How can a small protein grip a stretch of β-sheet where greasy side chains lie among charged ones? That is the problem posed by this site on ThiS, a bacterial sulfur carrier protein. Covering nonpolar surface is generally favorable, but polar groups that lose their water need new partners.

The ThiS sequence is: MNATVNGESIELPEGLTVATLLRHLGVRAERVAVERNGQVVKKVRHAEEQVSAGDVLEIVTFVGGG

The starting design, an 85-residue minibinder, is: EYEVTLSSPSPSALRLLVQLLKDIKEEEDEDDDEEVVVTIREPRGGDRKLRVTLRELLDLIKKDSKDMDKVIESLREFFLKKLAQ

Structure prediction before any mutation:
Amino acid sequence: MNATVNGESIELPEGLTVATLLRHLGVRAERVAVERNGQVVKKVRHAEEQVSAGDVLEIVTFVGGG
Amino acid sequence: EYEVTLSSPSPSALRLLVQLLKDIKEEEDEDDDEEVVVTIREPRGGDRKLRVTLRELLDLIKKDSKDMDKVIESLREFFLKKLAQ
């Protein structure tokens, strides 16, 4: 399936959630925010929010501190 | 130091940044003097890096905390000004 991530069209496996999408993309940040189709997906819902073909996702990570 | 990457200063990316900054503000142990390296990715393959302080970012979101659109615009203007010099 194809979805747009941060303005780029990417071919993705079917059946991804936001959480597994982040893993597929190699994102390992402690603080990450995701917006799906203009709506923020709260972190507690990352494992439940499913990614569909044609979704538009914006991902911002905040790494470090300490 | 903190590090954040944006795919251009789009309204969506800035809205997400505001959410992350608010979460950090609620953590009492964070040092407002800590630097944040902001990487802005451009469509033509170039990355632009900015160094700002967490305090600068938090001050911007505090100024217009009741109006997300104003906060986003303030952040956008701040980043664009820094990129221009």

Every binding verdict here comes from scoring a predicted interface, so structures and outcomes alike are computed, not measured. Each mutant is made from the template, the best design so far, and compared with it. Target residues are marked as belonging to ThiS; all others are the binder's.

## Mutant 1

Leu16, in the binder's first helix, rests against ThiS Ala33, Val34, Glu35, Glu58, Ile59 and Val60. What happens with methionine in place of Leu16?

Prediction: Binding is weaker in the model, which finds no reliable placement for the binder. Branched leucine probably fits this surface better than a longer, more flexible chain.

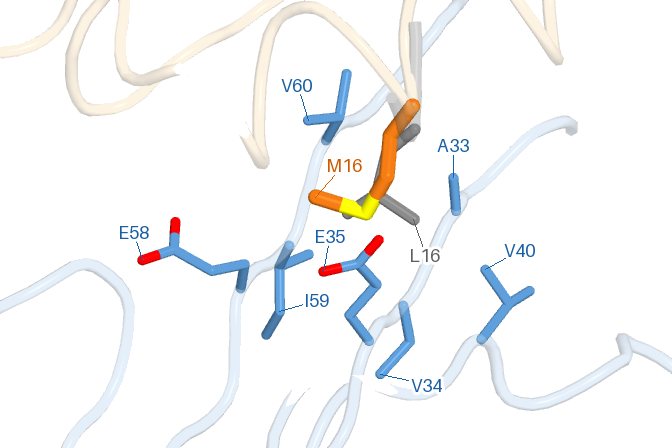
Methionine (orange) in place of Leu16 (gray), with ThiS residues in blue, including Ala33, Glu35 and Val60. Dashes in these pictures mark polar contacts in a single prediction; only those that persist from model to model count as bonds in the text.

## Mutant 2

Neighboring Leu17 leans on ThiS Phe62. What does histidine in place of Leu17 do?

Prediction: Modelled binding is far weaker, and no convincing complex forms. The polar imidazole may be a poor partner for this nonpolar patch.

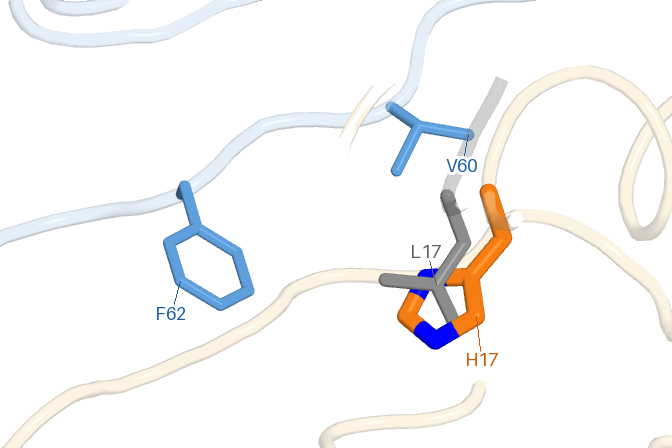
Histidine in place of Leu17, beside ThiS Val60 and Phe62.

## Mutant 3

A turn further along the helix, Leu21 only grazes ThiS Phe62. How does isoleucine in place of Leu21 fare?

Prediction: Expected binding is about the same, so the template keeps leucine. Isoleucine also grazes ThiS Phe62, while Leu20 gains contact with that ring. This marginal position seems to accept either isomer.

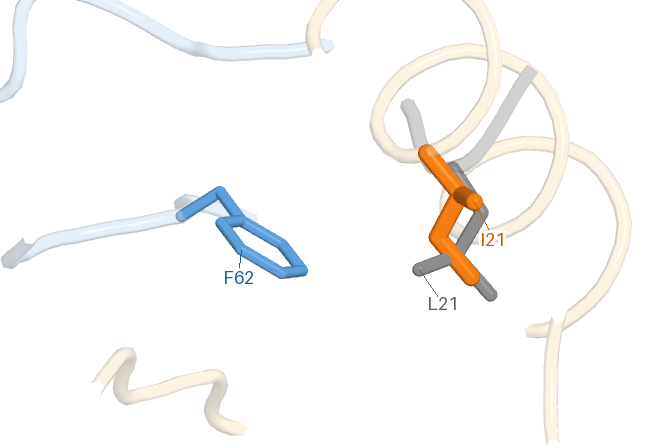
Isoleucine in place of Leu21, near ThiS Phe62.

## Mutant 4

Leu6, in the first strand, lies against ThiS Val60. What follows from methionine in place of Leu6?

Prediction: Computed binding hardly changes, and the mutation is not kept. Methionine only brushes ThiS Val60, and Val36 loses contact with ThiS Phe62. However, Leu20 now meets that ring, and Thr5 gains a backbone hydrogen bond to ThiS Thr61, so gains may offset losses.

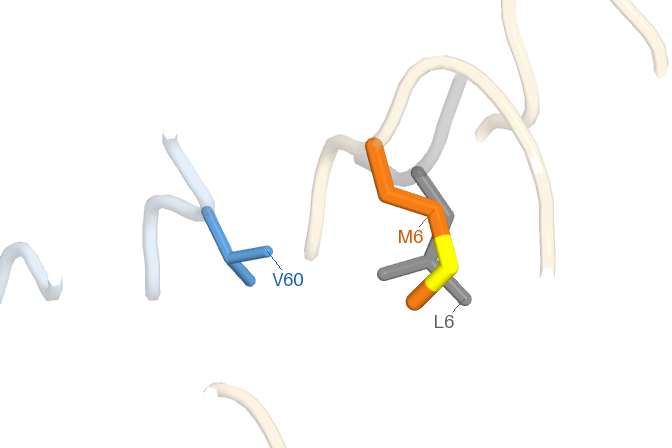
Methionine in place of Leu6, near ThiS Val60.

## Mutant 5

Ala13, in the first helix, just reaches ThiS Glu58 and Val60. What comes of phenylalanine in place of Ala13?

Prediction: By the model, this mutant is far less likely to bind, and its placement is uncertain. A rigid ring may crowd the site or shield the target's carboxylate from water.

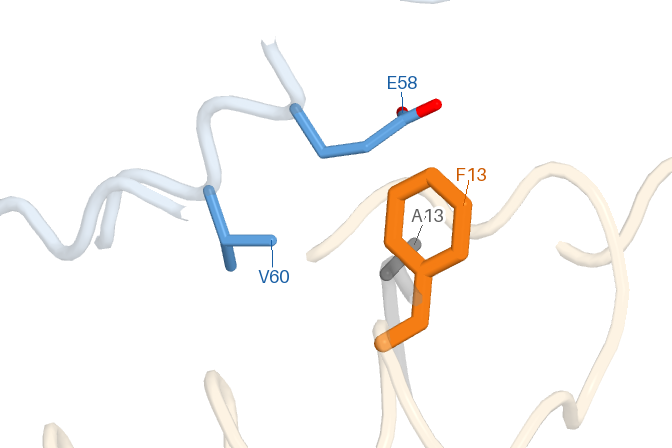
Phenylalanine in place of Ala13, with ThiS Glu58 and Val60.

## Mutant 6

The template retains the contact between Leu6 and ThiS Val60. What is the effect of lysine in place of Leu6?

Prediction: Predicted binding is weaker, with no dependable docking. Since the similarly flexible methionine is tolerated, the likely problem is a charge beside the target's valine.

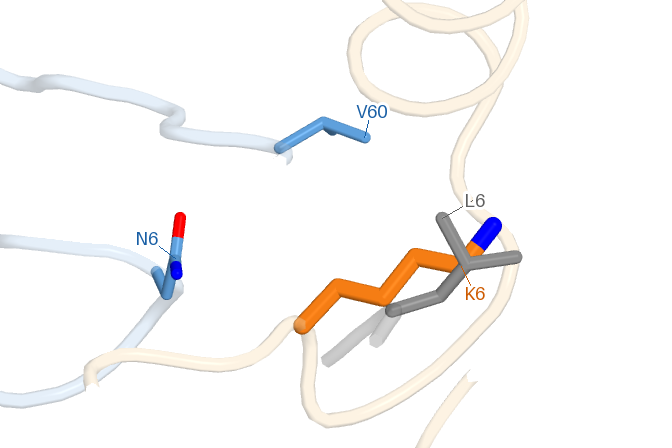
Lysine in place of Leu6, with ThiS Asn6 and Val60.

## Mutant 7

Ala13 makes only glancing contact with ThiS Glu58 and Val60. How does leucine in place of Ala13 compare?

Prediction: The model rates binding as weaker and cannot settle on a bound arrangement. Like phenylalanine, leucine adds bulk that cannot hydrogen-bond to the nearby carboxylate, which may explain both results.

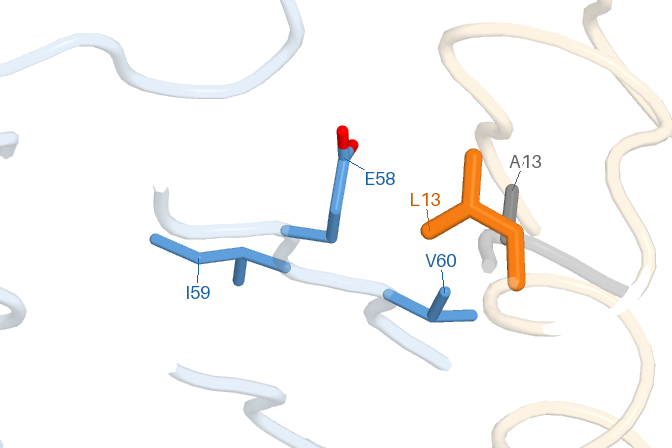
Leucine in place of Ala13, with ThiS Glu58, Ile59 and Val60.

## Mutant 8

At the same light contact with ThiS Glu58 and Val60, what does glutamine in place of Ala13 do?

Prediction: Predicted binding is stronger, and this mutant becomes the template. Gln13 hydrogen-bonds to ThiS Asn6 and Glu58 and lies against ThiS Val60, while Leu21 settles onto ThiS Phe62. The position apparently has room for a longer side chain if its tip can pair with polar neighbors, as an amide can.

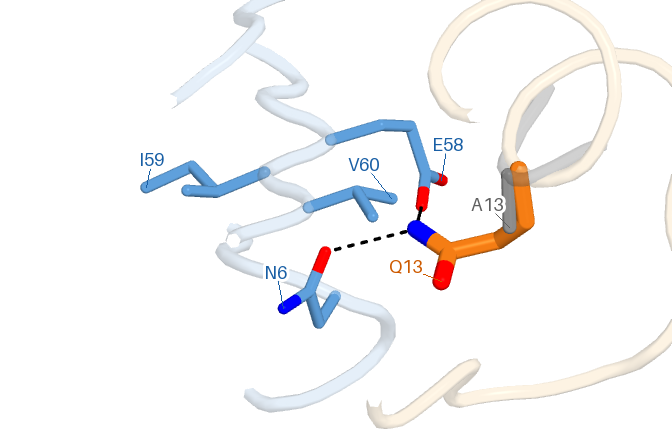
Glutamine in place of Ala13, with ThiS Asn6, Glu58, Ile59 and Val60.

## Mutant 9

The binder's Leu60, in the second helix, has no consistent contact with the target. What happens with isoleucine in place of Leu60?

Prediction: The mutant is about as likely to bind, by the model, and the template stays. Isoleucine does not engage ThiS either, which probably explains the indifference.

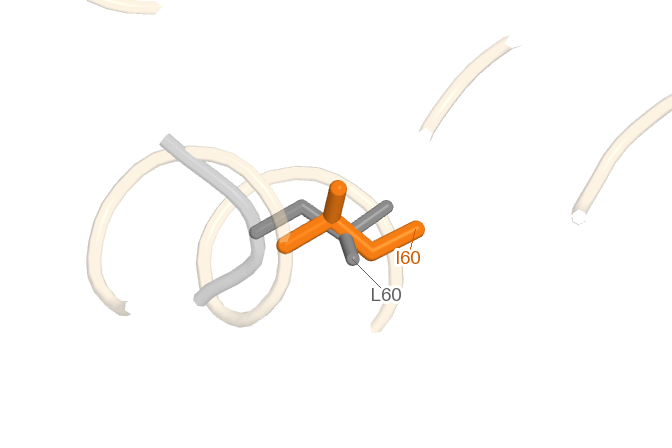
Isoleucine in place of Leu60, with no ThiS residue close enough to draw.

## Mutant 10

Val4, in the first strand, skims ThiS Val60, Thr61 and Phe62. Leu20, in the first helix, covers ThiS Arg31, Val32, Ala33, Val60 and Thr61, and Leu54, in the second, grazes ThiS Phe62. What results from alanine in place of Val4, phenylalanine in place of Leu20 and phenylalanine in place of Leu54?

Prediction: Computed binding is far weaker. Ala4 meets ThiS Phe62, Phe20 rests only on ThiS Arg31 and Phe62, and Phe54 makes no lasting contact. Tyr2, Leu17 and Leu21 all lose their packing against ThiS Phe62. The cluster around that ring seems disrupted, though no single mutation can be blamed.

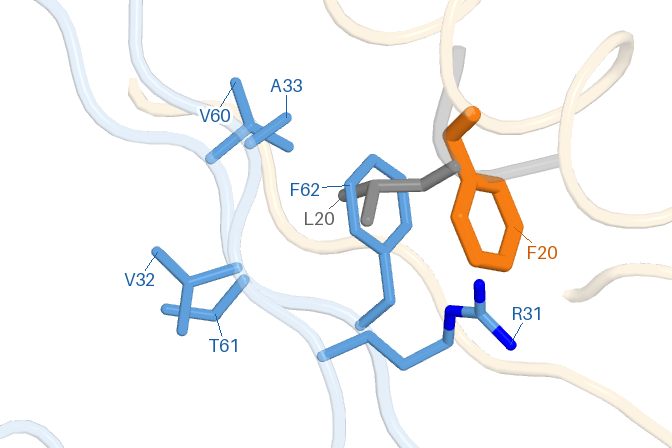
Phenylalanine in place of Leu20, with ThiS residues including Arg31, Ala33 and Phe62.

## Mutant 11

Gln19 sits in the first helix without a steady partner on ThiS. How does isoleucine in place of Gln19 fare?

Prediction: The model finds this mutant more likely to bind, making it the new template. Ile19 rests against ThiS Val40, probably extending the buried nonpolar surface at the edge of the interface.

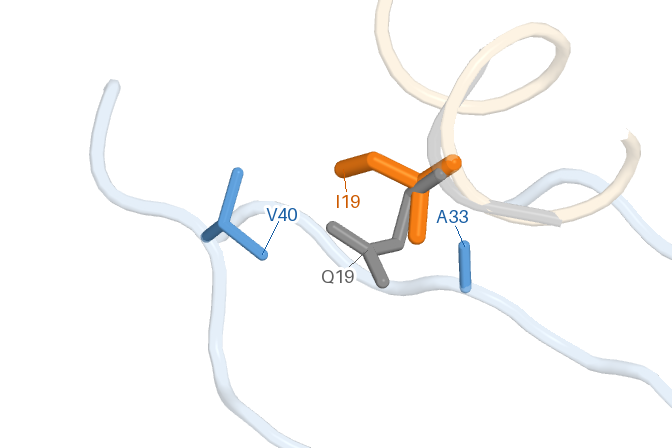
Isoleucine in place of Gln19, with ThiS Ala33 and Val40.

## Mutant 12

Glu1 shares a backbone hydrogen bond with ThiS Gly65, Leu16 spans ThiS Ala33 to Glu35 and Glu58 to Val60, and loop residue Glu30 has no regular target contact. What follows from serine in place of Glu1, glutamate in place of Leu16 and aspartate in place of Glu30?

Prediction: Expected binding is far weaker, and no credible complex emerges. Burying a carboxylate at position 16 near ThiS Glu35 and Glu58 is a plausible cause, although that mutation is not tested alone.

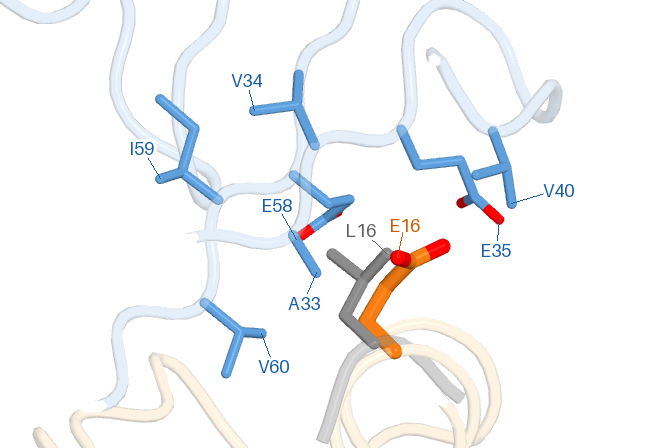
Glutamate in place of Leu16, with ThiS residues including Glu35, Glu58 and Val60.

## Mutant 13

Tyr2, in the first strand, lies along ThiS Phe62, Gly64 and Gly65. Val4 meets the same ring, and Arg15, in the first helix, forms a salt bridge with ThiS Glu35. What comes of phenylalanine in place of Tyr2, leucine in place of Val4 and leucine in place of Arg15?

Prediction: Together they weaken modelled binding. Phe2 and Leu4 keep the old contacts, but Leu15 merely brushes ThiS Glu35 and Val40, and Leu17, Leu20 and Leu21 no longer press against ThiS Phe62. The lost salt bridge, the altered packing or both could be responsible.

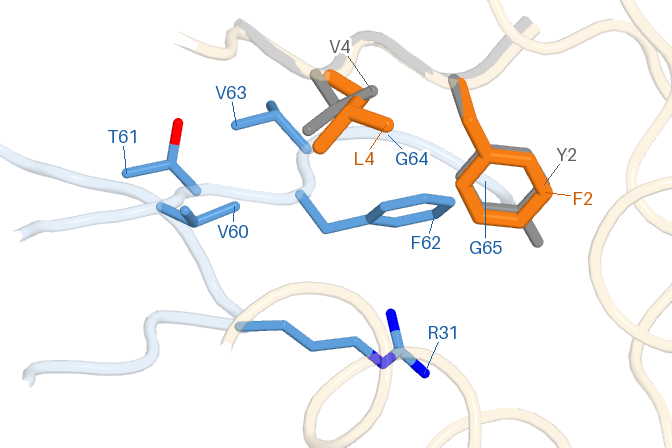
Phenylalanine in place of Tyr2 and leucine in place of Val4, with ThiS residues including Phe62, Gly64 and Gly65.

## Mutant 14

Ser7, in the first strand, touches ThiS Asn6. What does threonine in place of Ser7 do?

Prediction: Predicted binding is essentially unchanged, and the template keeps serine. Threonine touches the same asparagine, so its extra methyl group seems to add little.

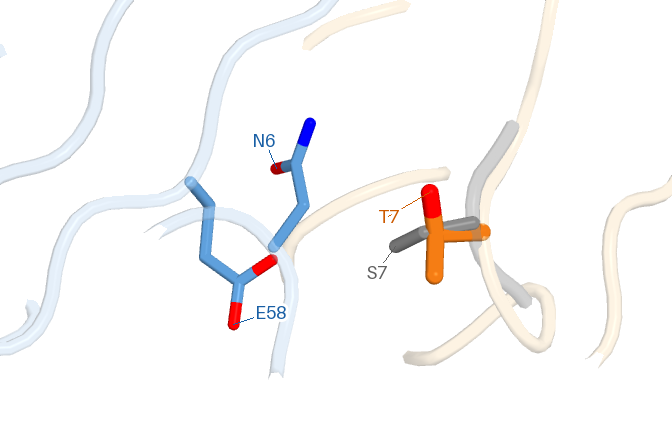
Threonine in place of Ser7, with ThiS Asn6 and Glu58.

## Mutant 15

Glu1 bonds through its backbone to ThiS Gly65, Ser7 touches ThiS Asn6, and Leu17 leans on ThiS Phe62. What happens with serine in place of Glu1, threonine in place of Ser7 and phenylalanine in place of Leu17?

Prediction: Binding is stronger in the model, and all three mutations enter the template. Each new residue keeps its predecessor's partner, so the contacts alone do not explain the gain. Aromatic packing between Phe17 and ThiS Phe62 is plausible, and Thr7 alone is neutral, but Ser1 may also contribute.

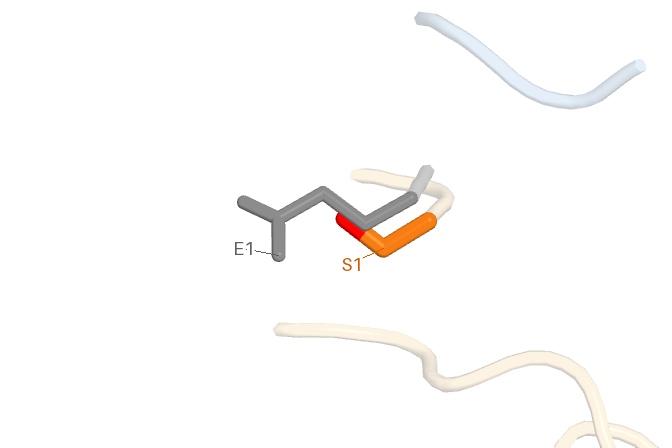
Serine in place of Glu1, with no ThiS residue close enough to draw.

## Mutant 16

Leu6 contacts ThiS Val60, Gln13 hydrogen-bonds to ThiS Asn6 and Glu58, and Leu16 bridges the strands bearing ThiS Glu35 and Glu58. What results from methionine in place of Leu6, phenylalanine in place of Gln13 and arginine in place of Leu16?

Prediction: This mutant is far less likely to bind, by the model, and has no trustworthy docking. Earlier single mutants point toward positions 13 and 16: phenylalanine cannot make the amide's hydrogen bonds, and arginine may fit leucine's seat poorly. Their shares cannot be separated.

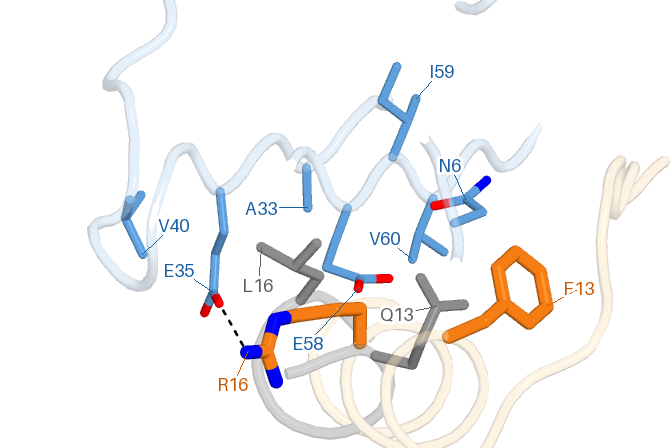
Arginine in place of Leu16 and phenylalanine in place of Gln13, with ThiS residues including Asn6, Glu35 and Glu58.

## Mutant 17

Phe17 sits against ThiS Phe62. How does isoleucine in place of Phe17 compare?

Prediction: Computed binding is weaker, so phenylalanine stays. Ile17 only skims ThiS Val60 and Phe62, suggesting that a β-branched side chain reaches the target's ring less well than leucine or phenylalanine does.

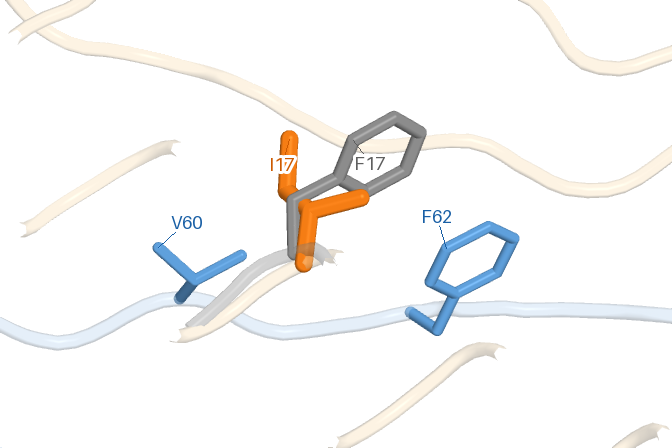
Isoleucine in place of Phe17, with ThiS Val60 and Phe62.

## Mutant 18

Glu3 pairs its backbone with ThiS Val63, Val4 meets ThiS Phe62, and Leu20 covers ThiS Arg31 to Ala33 and Val60 to Phe62. What follows from threonine in place of Glu3, histidine in place of Val4 and serine in place of Leu20?

Prediction: The model gives far weaker binding and no reliable complex. Threonine could in principle keep the backbone bond, so polar groups at positions 4 and 20 are the likelier cause, though neither is isolated.

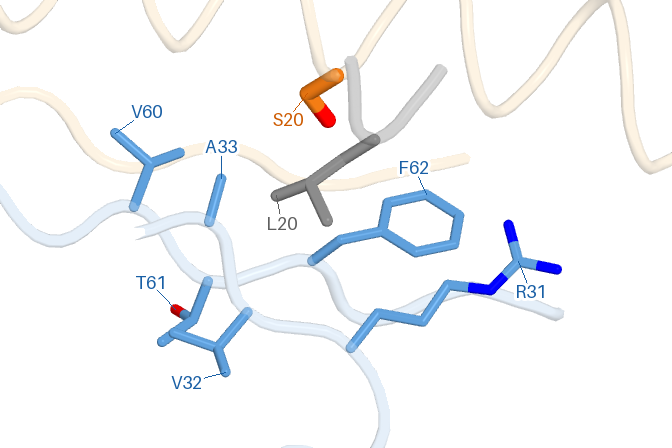
Serine in place of Leu20, with ThiS residues including Arg31, Val60 and Phe62.

## The final design

Mutant 15 is the best overall, with far stronger predicted binding than the starting design. It carries serine in place of Glu1, threonine in place of Ser7, glutamine in place of Ala13, phenylalanine in place of Leu17 and isoleucine in place of Gln19.

Its sequence is: SYEVTLTSPSPSQLRLFVILLKDIKEEEDEDDDEEVVVTIREPRGGDRKLRVTLRELLDLIKKDSKDMDKVIESLREFFLKKLAQ

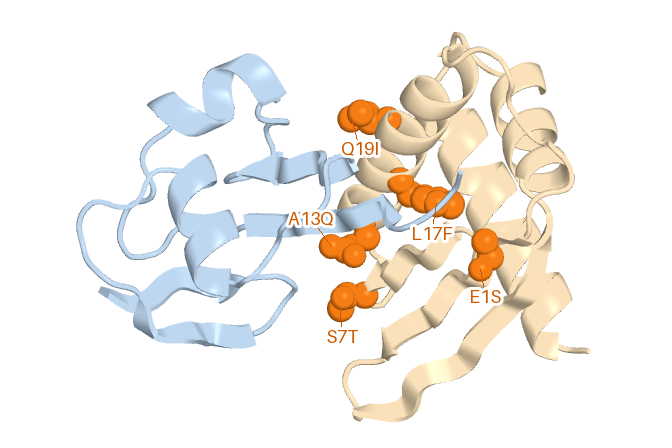
The final complex, with ThiS pale blue, the binder pale orange and side chains that differ from the start as orange spheres.

## What ThiS wants from a binder

The predictions favor a helix that lays nonpolar side chains across the target's sheet: leucine at positions 16 and 20, phenylalanine at 17 against ThiS Phe62, and isoleucine at 19 against ThiS Val40. Alongside it, the binder's first residues make backbone hydrogen bonds to ThiS Val63 and Gly65, while Tyr2 and Val4 help enclose ThiS Phe62 and Leu6 covers ThiS Val60.

At the polar edge, the model prefers glutamine at 13, paired with ThiS Asn6 and Glu58. The favored design also retains salt bridges from Arg15 to ThiS Glu35 and from Glu27 to ThiS Arg31, though neither is tested alone.

The predictions argue against nonpolar bulk at 13, lysine at 6, histidine or isoleucine at 17, and even methionine at 16. Combined mutations suggest, less firmly, avoiding charge at 16, polar side chains at 4 and 20, and size changes that loosen the cluster around ThiS Phe62.